Biochemist: The target is a TRAM domain-containing protein from uncultured Enorma sp., possibly a single domain of it: MKLTIERMAYGPDAVARTPEGKTVFVRGGVAGDVVEAAIDSEEKSLIHAHVERVLEPSPDRVEPPCPFVGICGG

The starting antibody Fv is: VH: QVQLVQSGSEVKKPGASVKVSCKASGYDFKTNGTSWVRQAPGQGLEWMGWILALIDGSKYGNNLQGRVTVTTDTSTATAYMEVRSLTSDDTAVYYCARDNFVTDDDGIDVWGQGTLVTVSS VL: DVVMTQSPLSLPVTLGQPASISCRSSQSLVSALGNTYLNWFQQRPGQSPRRLIYKVSNRVSGVPDRFSGSGSGTTFTLKISRVEAEDVGIYYCMQNLHYPPTFGQGTKVEIK

Co-folded model of the target and the binder:
Amino acid sequence: MKLTIERMAYGPDAVARTPEGKTVFVRGGVAGDVVEAAIDSEEKSLIHAHVERVLEPSPDRVEPPCPFVGICGG
Amino acid sequence: QVQLVQSGSEVKKPGASVKVSCKASGYDFKTNGTSWVRQAPGQGLEWMGWILALIDGSKYGNNLQGRVTVTTDTSTATAYMEVRSLTSDDTAVYYCARDNFVTDDDGIDVWGQGTLVTVSS
Amino acid sequence: DVVMTQSPLSLPVTLGQPASISCRSSQSLVSALGNTYLNWFQQRPGQSPRRLIYKVSNRVSGVPDRFSGSGSGTTFTLKISRVEAEDVGIYYCMQNLHYPPTFGQGTKVEIK
């Protein structure tokens, strides 16, 4: 699914919303990114997902995204 | 009705540990975060850490030097915060609060009653 | 960490008169989606804090309409149009856009 990352929550996990307004916790994104994300689990009120790729990097990024998810973020 | 009920006040000696409980009711505990905030006597609010049971994930404030651990027990809808190696600077009221991610009014919205922890020699 | 700076830190007020509290953030609180993540809390003497305002200007259900919030970007204001005795306490701004969430120092409102 395509998401815009709105804000950070837990380090590698960030907050986005579906077009319908449902909250998505997304691992691997940075606030301001537009990403393609895969759903890991779906609860009634919340989705947990991970970034498959960054479609549009945040204009506020000072470094490029790491190509090896889970390696660079430790 | 959304409610957080904390364990009672504690008196500790320097070097000891304290564990505060926070029992949640009236909401989906698994999908809402729990934040911990403390307030030293006559001082402001200091965010200490956060946990979300859904992902079993936690993060802490930068000034705590690894002395704080937060955990949850989803079967009892209870969050816990432990502070180790207490000093007199840790004397404070400790609050738990719901950190809501589910609705448009997200963030820290409902607070527990607070737990006074006094550290004295 | 985003620094939240309140002024004044002490605000003696006359009952029935307006009061105004300022909050400034060291970084913009506007998200990529245009939401602004600035909250106001009230702590009455001997009580837990309660949230008054979220997203700059939205009153929490049950908060009297004499409380209003305004501002943009890095500069925000909480106003009480007519101070009542029950409004005595400490008021905090708080941001939850940037990790970690951070509070202002607090503004103590008391009746003079």

All structures and binding effects here are computed predictions, not experimental findings.

Numbering sequentially along the antibody's heavy (HC) and light (LC) chains, the first step is HC T31R with HC L52A. What happens?

Structural biologist: HC T31 rests against target E43 and L46, and HC L52 against target F25. The pair is disfavored by the calculation, so the start remains the parent. No reliable pose emerges, leaving the cause unclear.

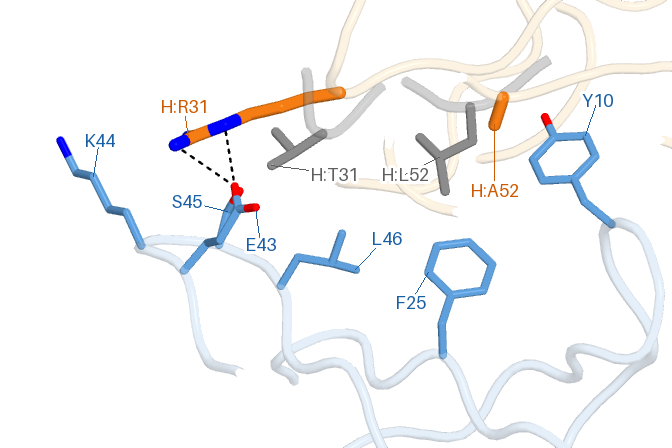
HC T31R and L52A near target F25, E43 and L46, with old side chains gray, new ones orange and target residues blue. The close-ups each come from a single predicted structure, whose polar contacts are dashed; only those that persist from model to model count as bonds in the text.

Biochemist: What about HC I51L with LC N96G?

Structural biologist: HC I51 makes no consistent contact, while LC N96 has a backbone hydrogen bond with target R7. Predicted binding is essentially unchanged, and the parent stays. The leucine also makes no lasting contact and the glycine only grazes target R7 and Y10, so that bond seems dispensable.

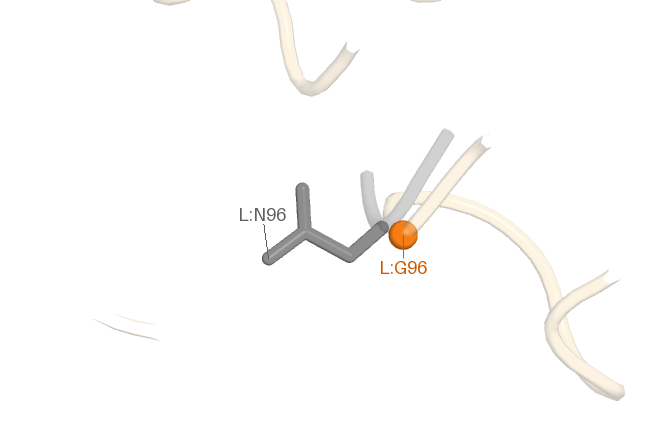
LC N96G, with no target residue close enough to draw.

Biochemist: And HC D106S with LC S31T?

Structural biologist: HC D106 forms salt bridges with target R7 and R17, and LC S31 hydrogen-bonds to target E6. The predicted effect is neutral, so neither is kept. The serine hydrogen-bonds to R7 and the threonine still engages E6, suggesting that small hydroxyl groups can serve at both sites.

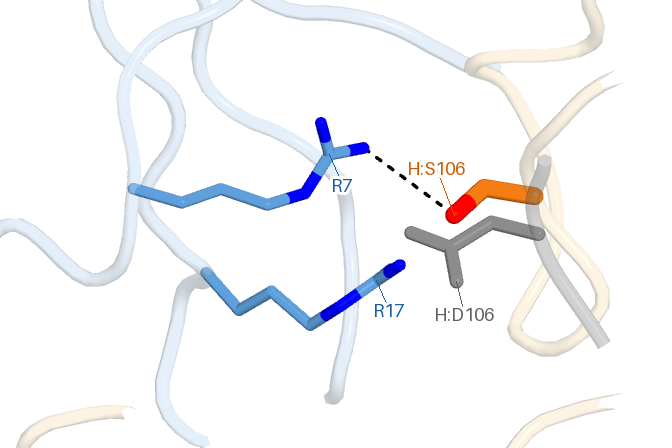
HC D106S beside target R7 and R17.

Biochemist: Next come HC L54F and HC V102A.

Structural biologist: HC L54 lies against target E43 and L46, and HC V102 against target S45. The modelled interface improves greatly, making this the parent. The phenylalanine spans target S41, E43, L46, I47 and H48, while the alanine hardly reaches S45. The broad ring plausibly covers surface that leucine leaves open, though the two substitutions are not separated.

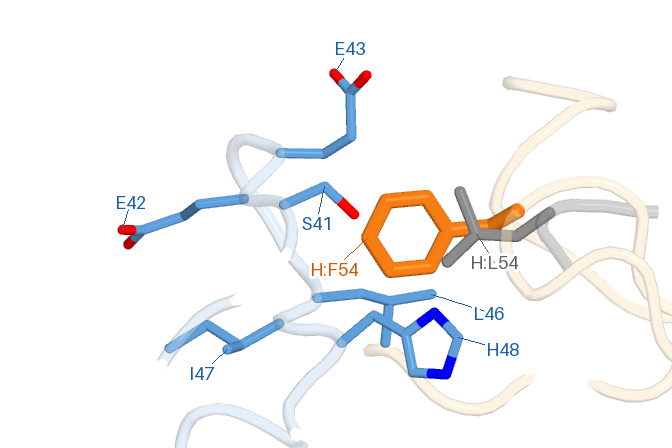
HC L54F with target S41, E43, L46, I47 and H48.

Biochemist: What if HC S58T comes with the reversal HC A102V?

Structural biologist: HC S58 only brushes target P12, as HC A102 does target S45. This design is predicted to bind better and becomes the parent. The threonine skims target Y10, G11 and P12, and the valine skims R17, T23 and L46. HC F101 gains target A9, while HC D106 loses its bridge to R17. These scattered changes offer no clear explanation.

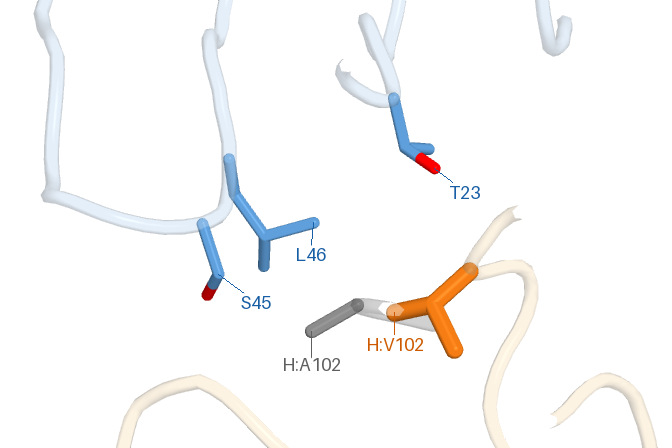
HC A102V near target T23, S45 and L46.

Biochemist: How do HC I55F and LC S31P fare?

Structural biologist: HC I55 contacts target F25 and H48, and LC S31 has its hydrogen bond to target E6. The pair is expected to reduce affinity sharply and is dropped. The phenylalanine keeps the same partners, but the proline has no hydroxyl and leaves E6, as do LC A32 and L33. Disruption of this CDR-L1 loop probably outweighs the new HC contacts elsewhere.

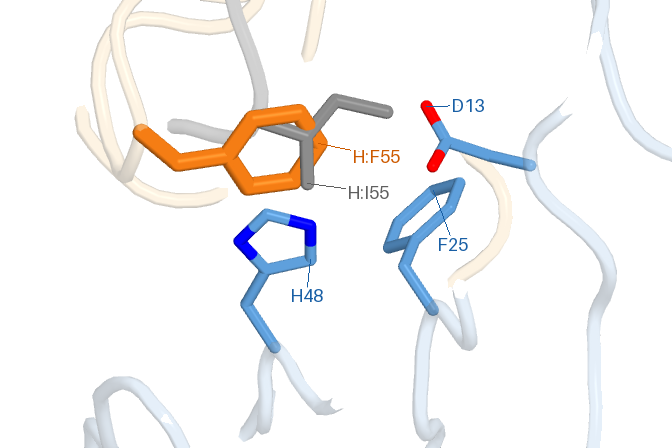
HC I55F with target D13, F25 and H48.

Biochemist: Consider HC F54R with LC Y37V.

Structural biologist: HC F54 covers the target patch from S41 to H48. LC Y37 hydrogen-bonds to target E6 and leans on E6 and R7. The predicted effect is strongly negative, so the parent stands. There is no dependable pose to inspect, but removing two well-engaged aromatic rings is a plausible cause.

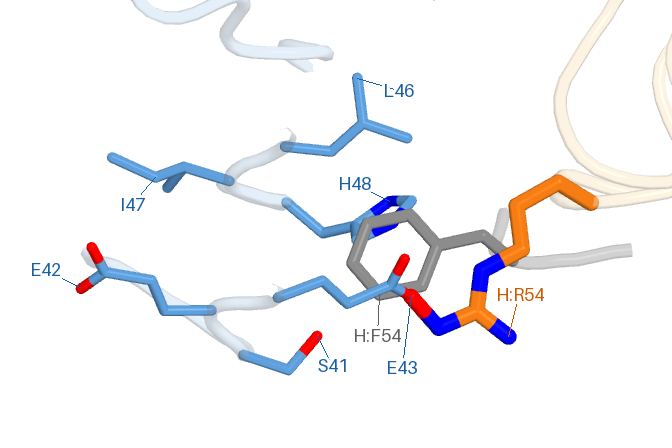
HC F54R with target S41, E43, L46 and H48.

Biochemist: And HC D99L with LC S31D?

Structural biologist: HC D99 scarcely meets target Y10, while LC S31 bonds to target E6. The calculation heavily disfavors the pair, and it is discarded. The leucine settles against Y10, but HC W47 loses that contact and HC F101 loses target R7 and A9. The new aspartate only grazes E6 and R7, perhaps because E6 repels its charge.

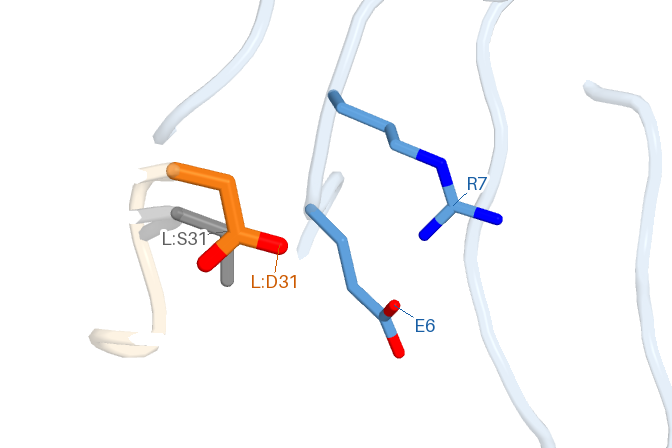
LC S31D beside target E6 and R7.

Biochemist: What does HC D106M do with LC Y37H?

Structural biologist: HC D106 bridges to target R7, and LC Y37 touches both target E6 and R7. The modelled interface deteriorates badly, so neither carries forward. The histidine keeps a hydrogen bond to E6 but not the tyrosine's packing, the methionine makes only glancing contacts, and HC F101 loses R7. That arginine seems to be left poorly supported.

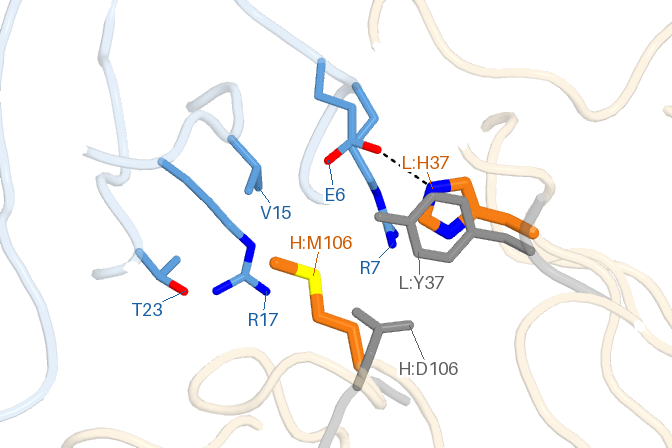
LC Y37H and HC D106M with target E6, R7 and R17.

Biochemist: Suppose those positions take HC D106T and LC Y37E.

Structural biologist: The same contacts with target E6 and R7 are at stake. The design is predicted to bind worse, and the parent holds. The threonine merely brushes target R17, and HC F101 loses R7 and A9. The glutamate puts a negative charge beside E6, so repulsion probably adds to the loss around R7.

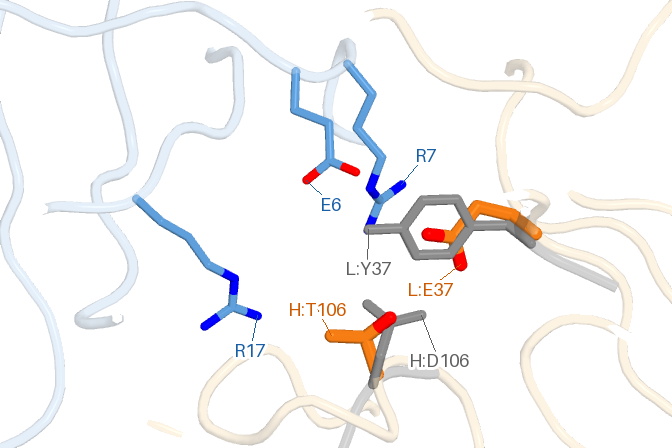
LC Y37E and HC D106T with target E6, R7 and R17.

Biochemist: How about HC T58S with LC N96H?

Structural biologist: HC T58 skims target Y10 through P12, and LC N96 has its backbone bond with target R7. A large drop in affinity is expected, so both are rejected. The serine makes no lasting contact, the histidine only grazes R7 and Y10, and LC A32 loses target E6. Since glycine was tolerated at LC 96, histidine's bulk may matter more than the lost bond, though the HC reversal could contribute.

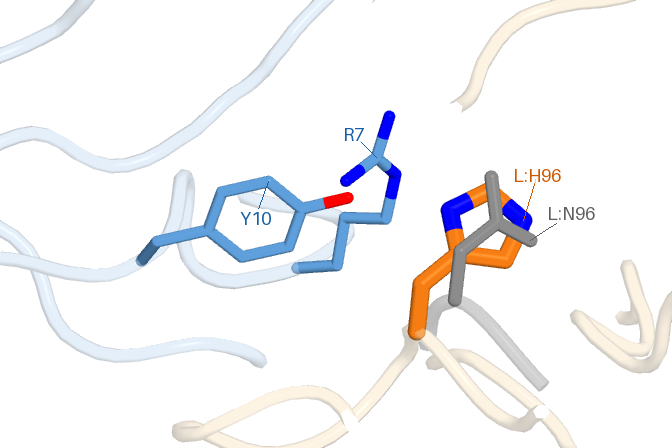
LC N96H near target R7 and Y10.

Biochemist: Now HC F54L with LC P101M?

Structural biologist: HC F54 spans its broad patch, and LC P101 sits against target Y10. The pair is strongly disfavored by the calculation and is not kept. The leucine reaches only target E43 and L46, and the methionine leaves Y10. Despite some gains elsewhere, HC K30 loses its salt bridge to E43 and HC W47 loses Y10. Packing likely weakens at both sites.

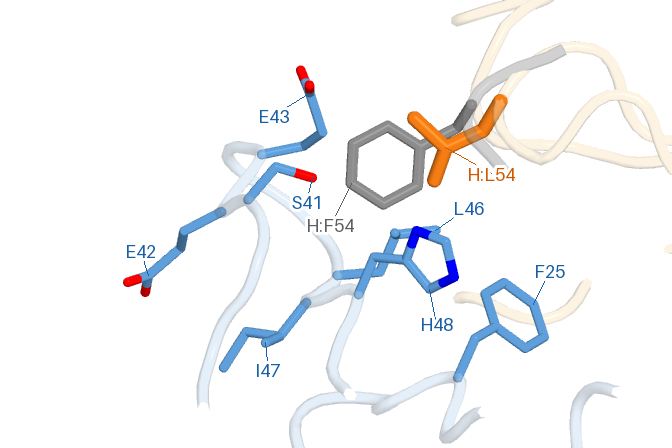
HC F54L with target S41, E43, L46, I47 and H48.

Biochemist: What about HC V102A with LC Y99P?

Structural biologist: HC V102 lightly touches target R17, T23 and L46, while LC Y99 has no consistent partner. The predicted effect is positive, and this becomes the parent. The alanine stays peripheral, but the proline nestles against target M8 and Y10. Its compact ring may fit where tyrosine does not, although the pairing leaves the credit uncertain.

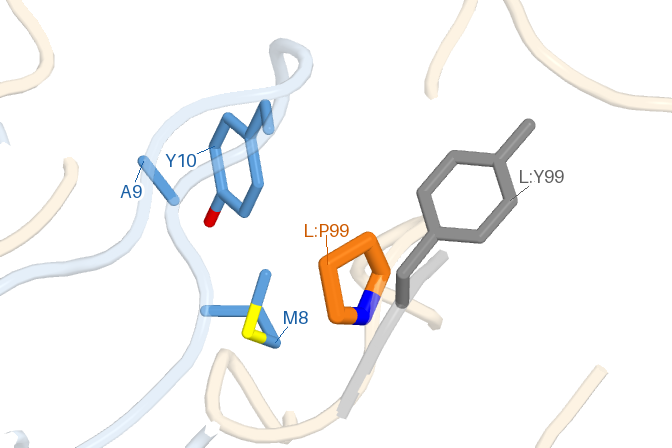
LC Y99P with target M8, A9 and Y10.

Biochemist: And HC F101L with LC A32D?

Structural biologist: HC F101 contacts target R7, A9, Y10, V15 and F25, with backbone bonds to R17 and T23. LC A32 rests on target E6, and their backbones hydrogen-bond. The design is predicted to bind far worse, so the parent stays. The leucine retains only A9, F25 and T23. The aspartate keeps the backbone bond and reaches target G32, but lies near target D60. Lost packing and charge repulsion may both count.

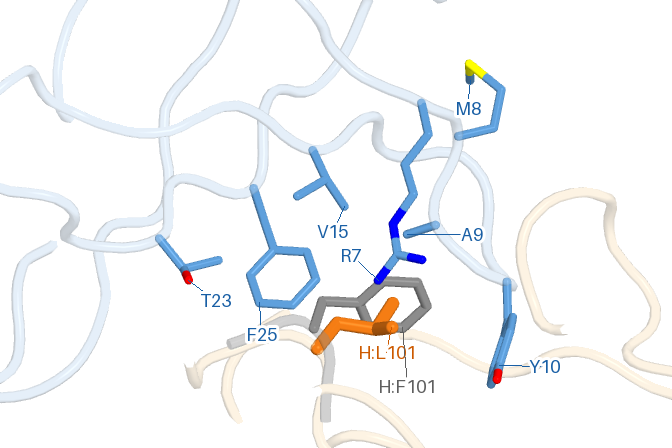
HC F101L with target R7, A9, Y10, V15 and F25.

Biochemist: What if HC F101L comes with HC D106P instead?

Structural biologist: HC F101 has those same partners, and HC D106 bridges to target R7. The modelled interface deteriorates, and the pair is dropped. The leucine contacts target A9, Y10 and F25 and makes a backbone bond with R7, but again misses V15. The proline touches R7 without pairing its charge. Leucine appears too small for this site, though it is never changed alone.

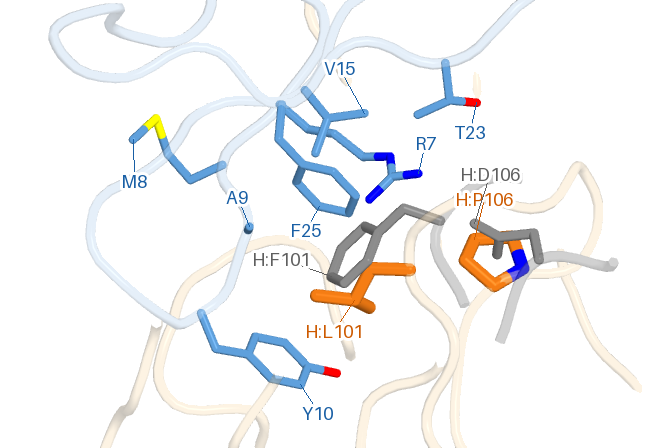
HC F101L and D106P with target R7, Y10, V15 and F25.

Biochemist: Which design is best overall?

Structural biologist: The one carrying HC L54F, S58T and V102A with LC Y99P. It is predicted to bind far better than the start, with a confidently modelled interface: VH: QVQLVQSGSEVKKPGASVKVSCKASGYDFKTNGTSWVRQAPGQGLEWMGWILAFIDGTKYGNNLQGRVTVTTDTSTATAYMEVRSLTSDDTAVYYCARDNFATDDDGIDVWGQGTLVTVSS VL: DVVMTQSPLSLPVTLGQPASISCRSSQSLVSALGNTYLNWFQQRPGQSPRRLIYKVSNRVSGVPDRFSGSGSGTTFTLKISRVEAEDVGIYYCMQNLHPPPTFGQGTKVEIK

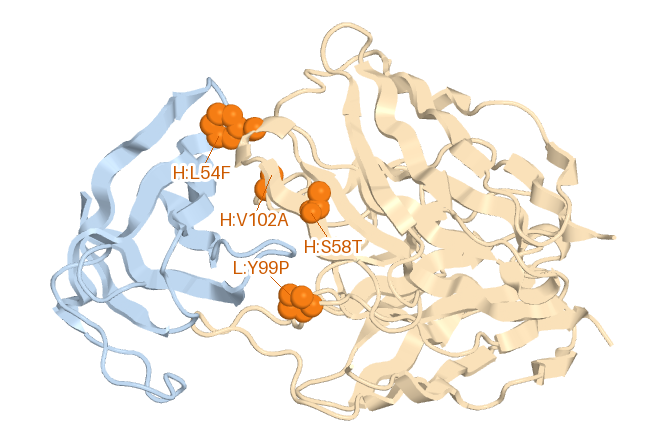
The final complex, with the target pale blue, the binder pale orange and side chains that differ from the start as orange spheres.

Biochemist: So what does this target want from a binder?

Structural biologist: The predictions favor two broad aromatic side chains, HC F54 over target S41 to H48 and HC F101 among target R7, A9, Y10, V15 and F25. They also favor enclosing target Y10 with rings, namely HC W47 and W50 and LC P99 and P101.

Target E6 suits uncharged hydrogen-bonding partners, with serine or threonine at LC 31, asparagine at LC 35 and tyrosine at LC 37. Target R7 suits aspartate or serine at HC 106.

Because substitutions come in pairs, individual effects remain inferences. Still, the predictions argue against replacing the key aromatics, placing acidic residues at LC 31, 32 or 37, or putting proline at LC 31, where it appears to pull the loop away from target E6.